# A helical minibinder on a C-type lectin domain

The surface our binder covers is made mostly of loops, with aromatic side chains, prolines and aliphatic residues bordered by a few charges. It belongs to C-type lectin domain family 19 member A, from jawed vertebrates.

Here is the target: MQRWTLWAAAFLTLHSAQAFPQTDISISPALPELPLPSLCPLFWMEFKGHCYRFFPLNKTWAEADLYCSEFSVGRKSAKLASIHSWEENVFVYDLVNSCVPGIPADVWTGLHDHRQEGQFEWTDGSSYDYSYWDGSQPDDGVHADPEEEDCVQIWYRPTSALRSWNDNTCSRKFPFVCKIPSLTIH

And here is the 93-residue starting minibinder: SVEEARRYMRDYIDWLPELAAEKGASPATELRALESFFGLDSRSVDREVRRTRARIRRAGGGGPASERDRRYIRELREVRADFKAHVDAVAAA

Here is the predicted structure of the unmutated complex.
Amino acid sequence: MQRWTLWAAAFLTLHSAQAFPQTDISISPALPELPLPSLCPLFWMEFKGHCYRFFPLNKTWAEADLYCSEFSVGRKSAKLASIHSWEENVFVYDLVNSCVPGIPADVWTGLHDHRQEGQFEWTDGSSYDYSYWDGSQPDDGVHADPEEEDCVQIWYRPTSALRSWNDNTCSRKFPFVCKIPSLTIH
Amino acid sequence: SVEEARRYMRDYIDWLPELAAEKGASPATELRALESFFGLDSRSVDREVRRTRARIRRAGGGGPASERDRRYIRELREVRADFKAHVDAVAAA
């Protein structure tokens, strides 16, 4: 996945005429071949049955999750991205890296421990079955002070493991990635 | 839609200076780089216009497809102008 072709493809090439003037009828007048099923809306990238979009907006974790929920595909609303495999982690990181020119951004994911300290769960309700914490993040058995809530970001530091996760104060503001199931061809 | 694309573009222009300041980079430098990131630099726009004009010529210059391609050229130039105006507005603040 090329750094800048996600945006250029969505903005200029993949959706040239039909992306700008929302069409009268058909969605692919400039794409004469079999129309690729529109698995995801404009600016959303598909990966293994889900659509993902980076938002360059600094929001608290709760604000970001609420913002995601304003987007829908079919009857489903988006939530902050959950991550369930190494391949998905790579995809989400590469999506962010290709969307931010030249500066690695830290981004919110849907992982949090609001309901019970130290018990992480995805805001989209999916199983916590994969993790890629950086170094000693989060410390097993370390209890944050009661006044600090832990939300989870994919981050970059010169010394961090690539694509690794960090817990941070949920009231801090970061850009974020939303995820929603794609329109499946049945 | 063009409106959604313009809003997304403005969100980047508003956000990127904050990221640059946080990471110790130059906001002005990063805003200038954003033009190339969107493919709205002169070279990219000229290439896209040339490609689209060639498509119009191959189709004979008439018909709905050619009219959509002419509209695309106009809208691409308008989006680029809107980008530059918004960057200038943010840089002036």
């Amino acid at each position: 996945m090329q750094r800048w072709t996600l945006w250029a493809a969505a903005f200029l090439t993949l959706h040239s005429a039909q992306a700008f003037p929302q069409t009268d009828i058909s969605i692919s007048p400039a794409l004469p071949e079999l129309p690729l099923p529109s698995l995801c809306p404009l600016f959303w990238m598909e990966f293994k049955g889900h659509c993902y979009r980076f938002f360059p907006l600094n929001k608290t974790w709760a604000e970001a999750d609420l913002y995601c929920s304003e987007f829908s595909v079919g009857r489903k609303s988006a939530k902050l991205a959950s991550i369930h495999s190494w391949e998905e982690n790579v995809f989400v990181y590469d999506l962010v890296n290709s969307c931010v020119p030249g500066i690695p951004a830290d981004v919110w994911t849907g992982l949090h421990d609001h309901r019970q300290e130290g018990q992480f769960e995805w805001t989209d309700g999916s199983s916590y079955d994969y993790s890629y914490w950086d170094g000693s993040q989060p410390d097993d058995g370390v209890h944050a002070d009661p006044e600090e809530e832990d939300c989870v970001q994919i981050w970059y530091r010169p010394t961090s493991a690539l694509r690794s996760w960090n817990d941070n104060t949920c009231s801090r503001k970061f850009p974020f990635v939303c995820k929603i199931p794609s329109l499946t061809i049945h | 839609s063009v409106e959604e694309a313009r809003r997304y573009m403005r969100d980047y222009i508003d956000w990127l200076p904050e990221l640059a300041a946080e990471k110790g980079a130059s906001p002005a430098t990063e805003l200038r780089a954003l033009e190339s990131f969107f493919g709205l630099d002169s070279r990219s726009v000229d290439r896209e216009v040339r490609r689209t004009r060639a498509r119009i010529r191959r189709a004979g210059g008439g018909g709905p497809a050619s009219e959509r391609d002419r509209r695309y050229i106009r809208e691409l130039r308008e989006v680029r102008a809107d980008f530059k105006a918004h960057v200038d507005a943010v840089a002036a603040a």

Every structure and binding outcome here comes from prediction, and none from measurement. We compare each variant with the template, the best design so far. Mutations always refer to the binder.

## Helix 1 and the loops beneath it

We begin with D11F: a far worse binder, by prediction. In the template, Asp11 on helix 1 rests against the target's Leu57. A phenyl ring might seem a natural partner for leucine, but the variant finds no reliable pose. Perhaps the ring is too bulky here, though we have no contacts to check.

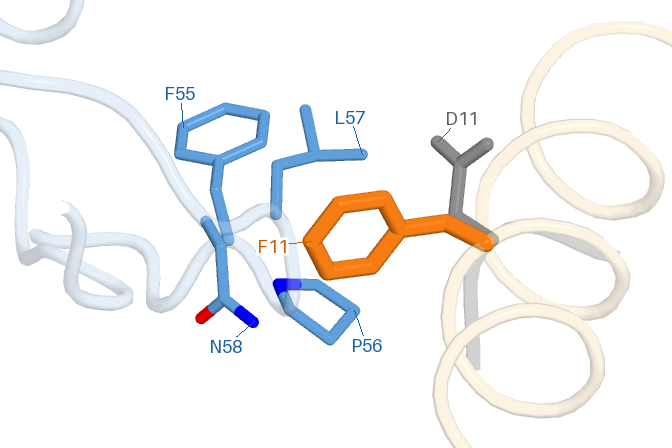
D11F laid onto the template's pose near target Phe55, Pro56, Leu57 and Asn58, with the old side chain gray, the new one orange and target residues blue. Dashes in these pictures mark polar contacts in a single prediction; a bond that most other predictions lack is treated as absent in the text.

Bearing K23F, G39S and R71Y, the binder is predicted to bind far less strongly, again without a dependable pose. Its Lys23 lies on the target's Ile103 and pairs with Asp106, which phenylalanine cannot do. That is a plausible cost, but positions 39 and 71, though lacking steady target contacts, could affect the fold.

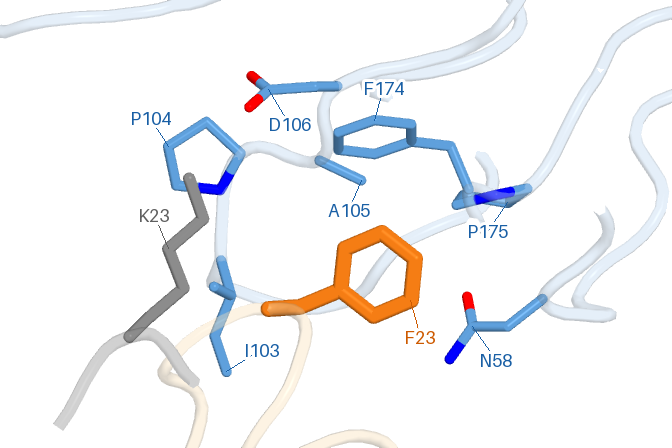
K23F laid onto the template's pose, near target Ile103, Pro104, Ala105 and Asp106.

Basically, S1G, Y12F and L19H together push predicted binding sharply upward. Gly1 hardly meets the target. Phe12 keeps the packing on target Phe54, Pro56 and Cys99, minus the tyrosine's hydrogen bond. His19 packs on target Ile103 and Ala105 as leucine did, and adds a hydrogen bond to the Ile103 backbone. The pose shifts, and the binder's Lys23 trades its salt bridge for a hydrogen bond to the target's Pro104 backbone. We cannot credit any single mutation, and all three enter the template.

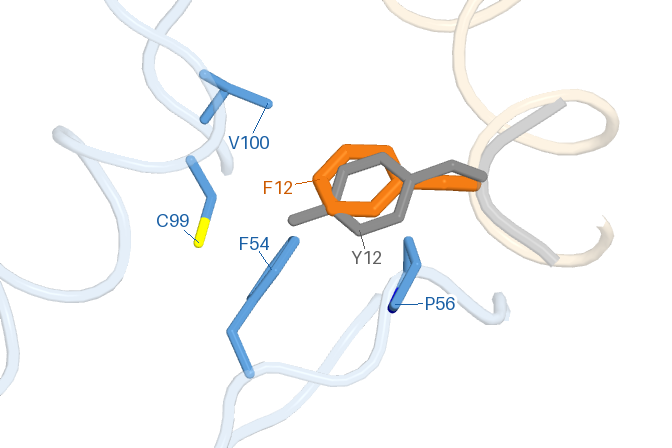
Y12F beside target Phe54, Pro56, Cys99 and Val100.

## Along helix 2

If the binder is given R58T, it will likely bind no differently. Arg58 only grazes the target's Pro29, and threonine has no steady contact, so there is probably little to lose. The template stays.

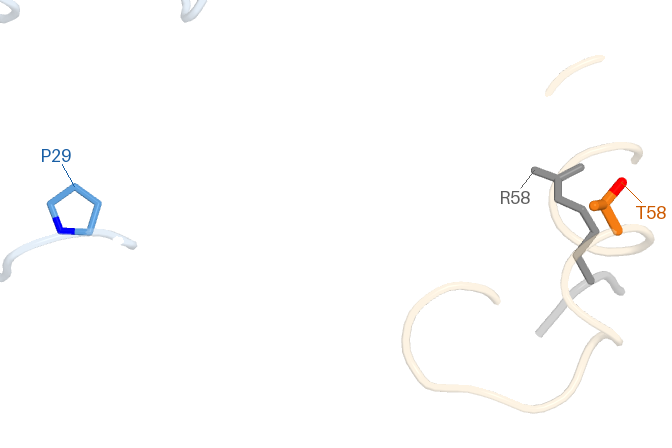
R58T near target Pro29.

Predicted binding with A25V, F37W and D69E worsens. The binder's Phe37 packs on target Trp4, Trp7 and Cys99, whereas the larger Trp37 lies on Pro101 in a shifted pose. Val25 gains packing on target Ile103, Glu69 stays clear, and Lys23 loses its backbone hydrogen bond. The bulkier ring is a reasonable suspect, but it is not tested alone.

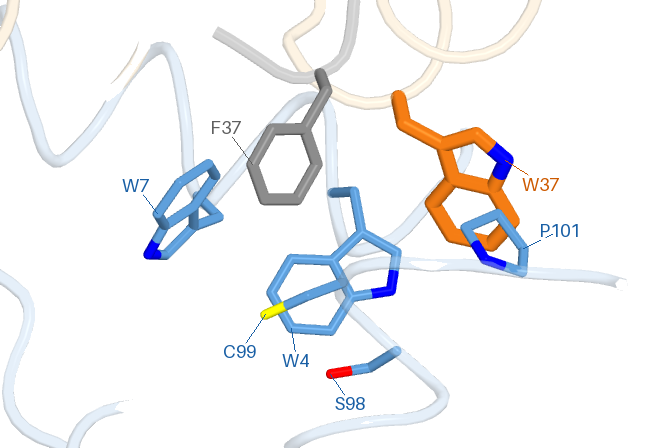
F37W with target Trp4, Trp7, Ser98, Cys99 and Pro101.

Next, D41W: a better binder in the model. Asp41 has no steady partner, while tryptophan packs on the target's Phe43. Covering an exposed aromatic ring with another plausibly explains the gain. The pose also shifts: the binder's Lys23 regains target Asp106, and its Ala25 and Thr29 settle on Ile103 and Gly102, while its Phe12 leaves Phe54 and Cys99. This single mutation earns the credit and joins the template.

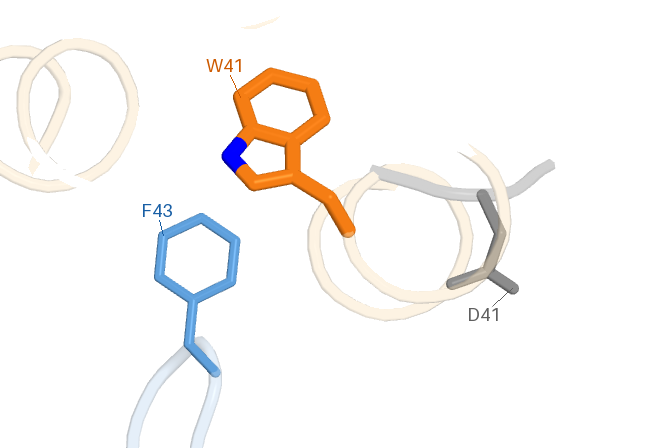
D41W beside target Phe43, with the old binder laid onto the new pose.

Bearing A20T, S44T and R51H, the binder is expected to bind with about the same strength. Position 20 still only brushes target Ile103. Thr44 extends serine's packing on target Phe43 to Leu42, while His51 loses arginine's hydrogen bond to the target's Cys40 backbone. These changes may cancel, or each may matter little. We keep the template.

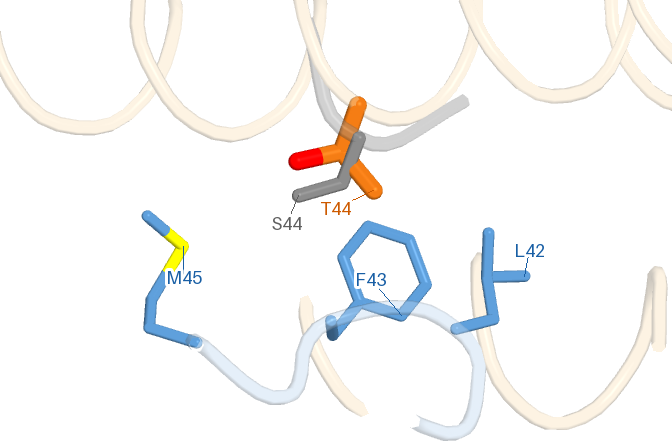
S44T with target Leu42, Phe43 and Met45.

## Around target Ile103 and Asn58

Basically, R7A, H19F and R47K move predicted binding nowhere. Both arginines make only glancing contact, and their replacements make no steady one. Phe19 loses histidine's hydrogen bond but packs on target Val100 as well as Ile103 and Ala105, so nonpolar contact may substitute for it. None is carried forward.

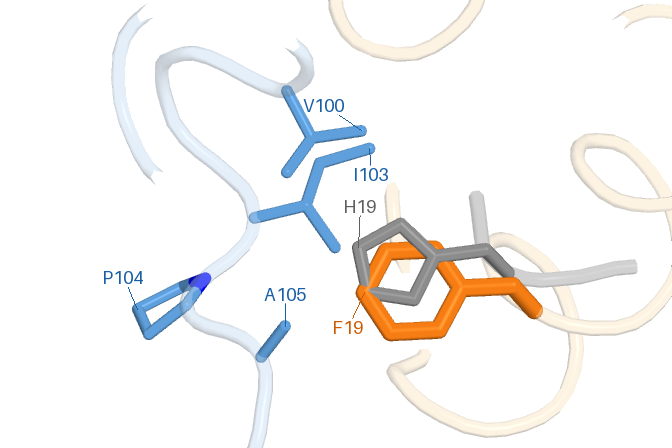
H19F against target Val100, Ile103, Pro104 and Ala105.

Give the binder E18D, and it will likely bind much as before. Glu18 on helix 1 just reaches the target's Asn58, and the shorter aspartate loses that touch at no apparent cost. Glutamate stays.

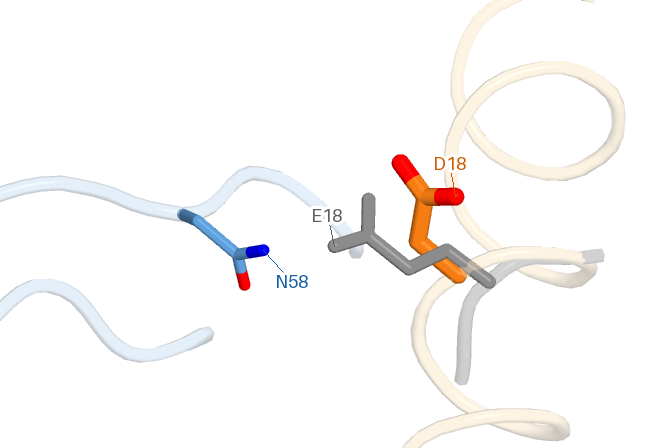
E18D near target Asn58.

Modelled binding with E18Q holds. Glutamine keeps the length and the faint contact with target Asn58, which suggests that the charge is dispensable. The template is unchanged.

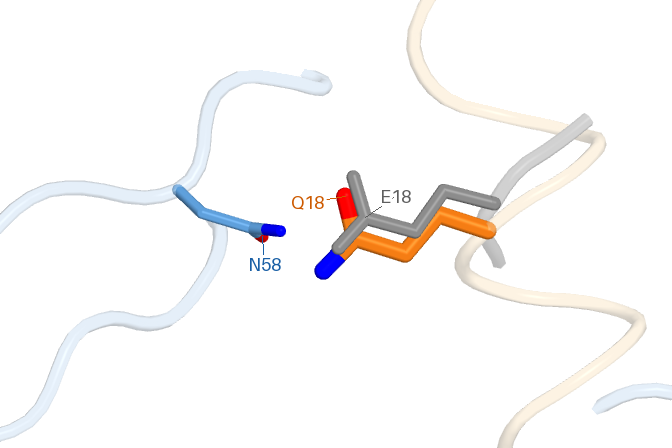
E18Q near target Asn58.

## Both helices around the Cys99 loop

Now E18I, R32F and L40M: no real change in predicted binding. Ile18 also just brushes target Asn58. Phe32 packs on target Trp4 and Pro101, where arginine hardly touched, and Met40 keeps Cys99 while exchanging Ser98 for Met45. The binder's Ser36 loses its hydrogen bond to the Ser98 backbone. The added packing brings no net gain, so the template stands.

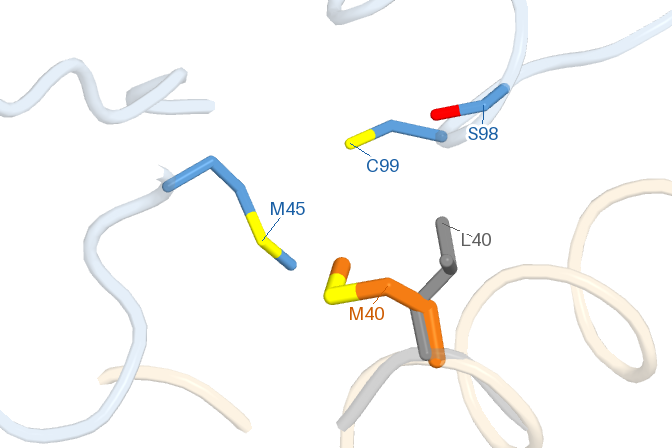
L40M with target Met45, Ser98 and Cys99.

Bearing Y8A, H19L and K23R, the binder is predicted to bind about as strongly. Ala8 keeps target Phe43 but gives up tyrosine's packing on Arg53 and Pro56 and its hydrogen bond to the Phe54 backbone. Leu19 swaps histidine's hydrogen bond for contact with target Val100. Arg23 retains the Asp106 salt bridge and adds hydrogen bonds to the target backbone at Pro104 and Tyr156. Such gains may offset losing the tyrosine, so we cannot call it expendable. We keep the template.

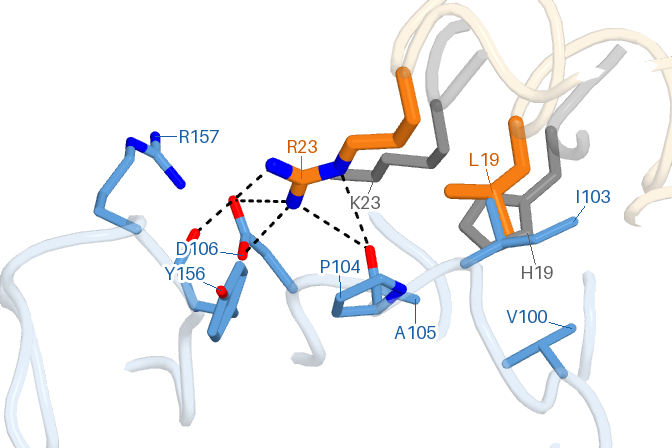
K23R and H19L with target Val100, Ile103, Pro104, Ala105, Asp106, Tyr156 and Arg157.

Basically, R7I, H19I and R32Q leave computed binding where it is. Positions 7 and 32 contribute little contact before or after. Ile19 packs on target Ile103 and Ala105 without a hydrogen bond, while the binder's Glu18 gains one to Asn58. Packing appears to be the common thread at position 19. The template stays.

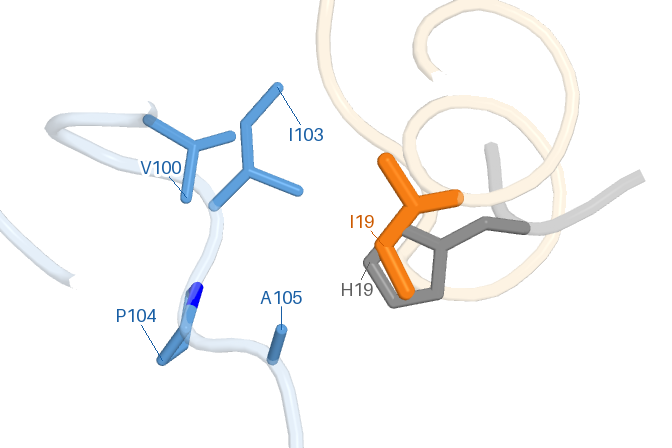
H19I against target Val100, Ile103, Pro104 and Ala105.

With E4D, K23R and R32F, the binder will likely bind no differently. Asp4 preserves the salt bridge to target Arg53, Arg23 keeps Asp106 and bonds to the Pro104 backbone, and Phe32 packs on Pro101. Meanwhile the binder's Arg7 pairs with target Glu70, its Phe12 loses Val100, and its Ser36 loses its hydrogen bond. Gains and losses seem to balance, and nothing is adopted.

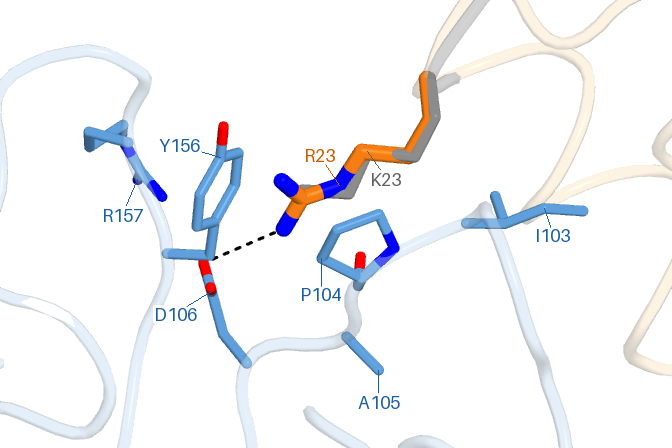
K23R near target Ile103, Pro104, Asp106 and Arg157, with the old binder laid onto the new pose.

Predicted binding with G1S, F12Y and W41Y holds. Ser1 has no steady contact. Tyr12 packs on target Pro56 and Val100 as phenylalanine does and restores the hydrogen bond to the Cys99 backbone. Tyr41 covers target Phe43 as tryptophan does. Either ring seems to serve at each site, and the template stands.

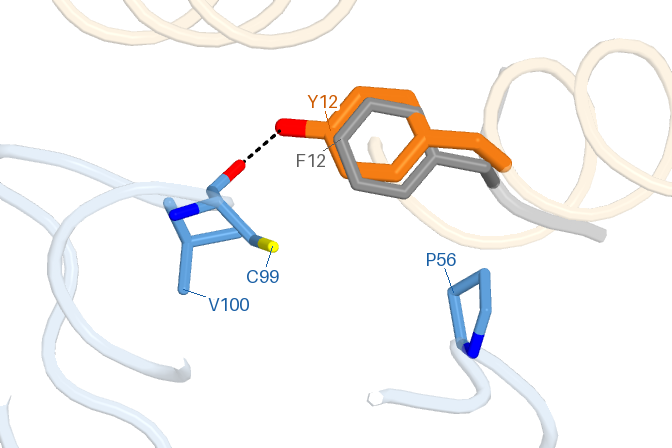
F12Y with target Pro56, Cys99 and Val100.

## The whole interface

The best design carries S1G, Y12F, L19H and D41W. It is predicted to bind far better than the start, with a confidently modelled interface.

Its sequence is: GVEEARRYMRDFIDWLPEHAAEKGASPATELRALESFFGLWSRSVDREVRRTRARIRRAGGGGPASERDRRYIRELREVRADFKAHVDAVAAA

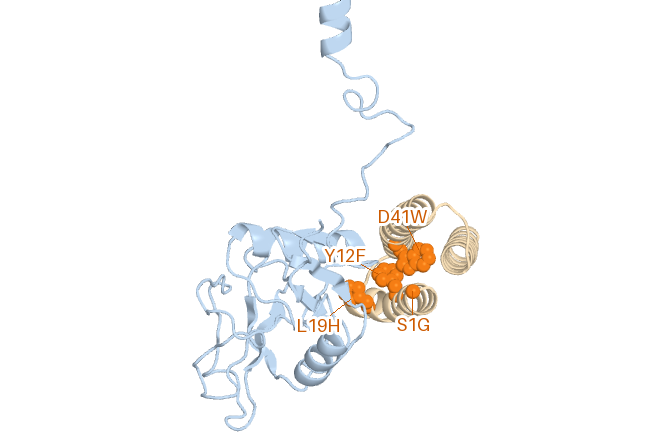
The final complex, with the target pale blue, the binder pale orange and side chains that differ from the start as orange spheres.

So what does this target want? The predictions favor an aromatic side chain at binder position 41 over target Phe43, our clearest single lesson. They favor phenylalanine or tyrosine at 12, against Pro56 and Val100, and histidine or a sizeable hydrophobe at 19, on Ile103 and Ala105. Lysine or arginine suits 23, near Asp106, and either acid suits 4, opposite Arg53. The binder's Trp15, never varied, spans target Phe54, Pro56, Leu57, Val100 and Pro175 and hydrogen bonds to Asn58, while its Tyr8, Phe37 and Leu40 add further packing. Positions 18 and 58 appear permissive.

The predictions argue against phenylalanine at 11. Less certainly, since each came with other mutations, they also disfavor phenylalanine at 23 and tryptophan at 37.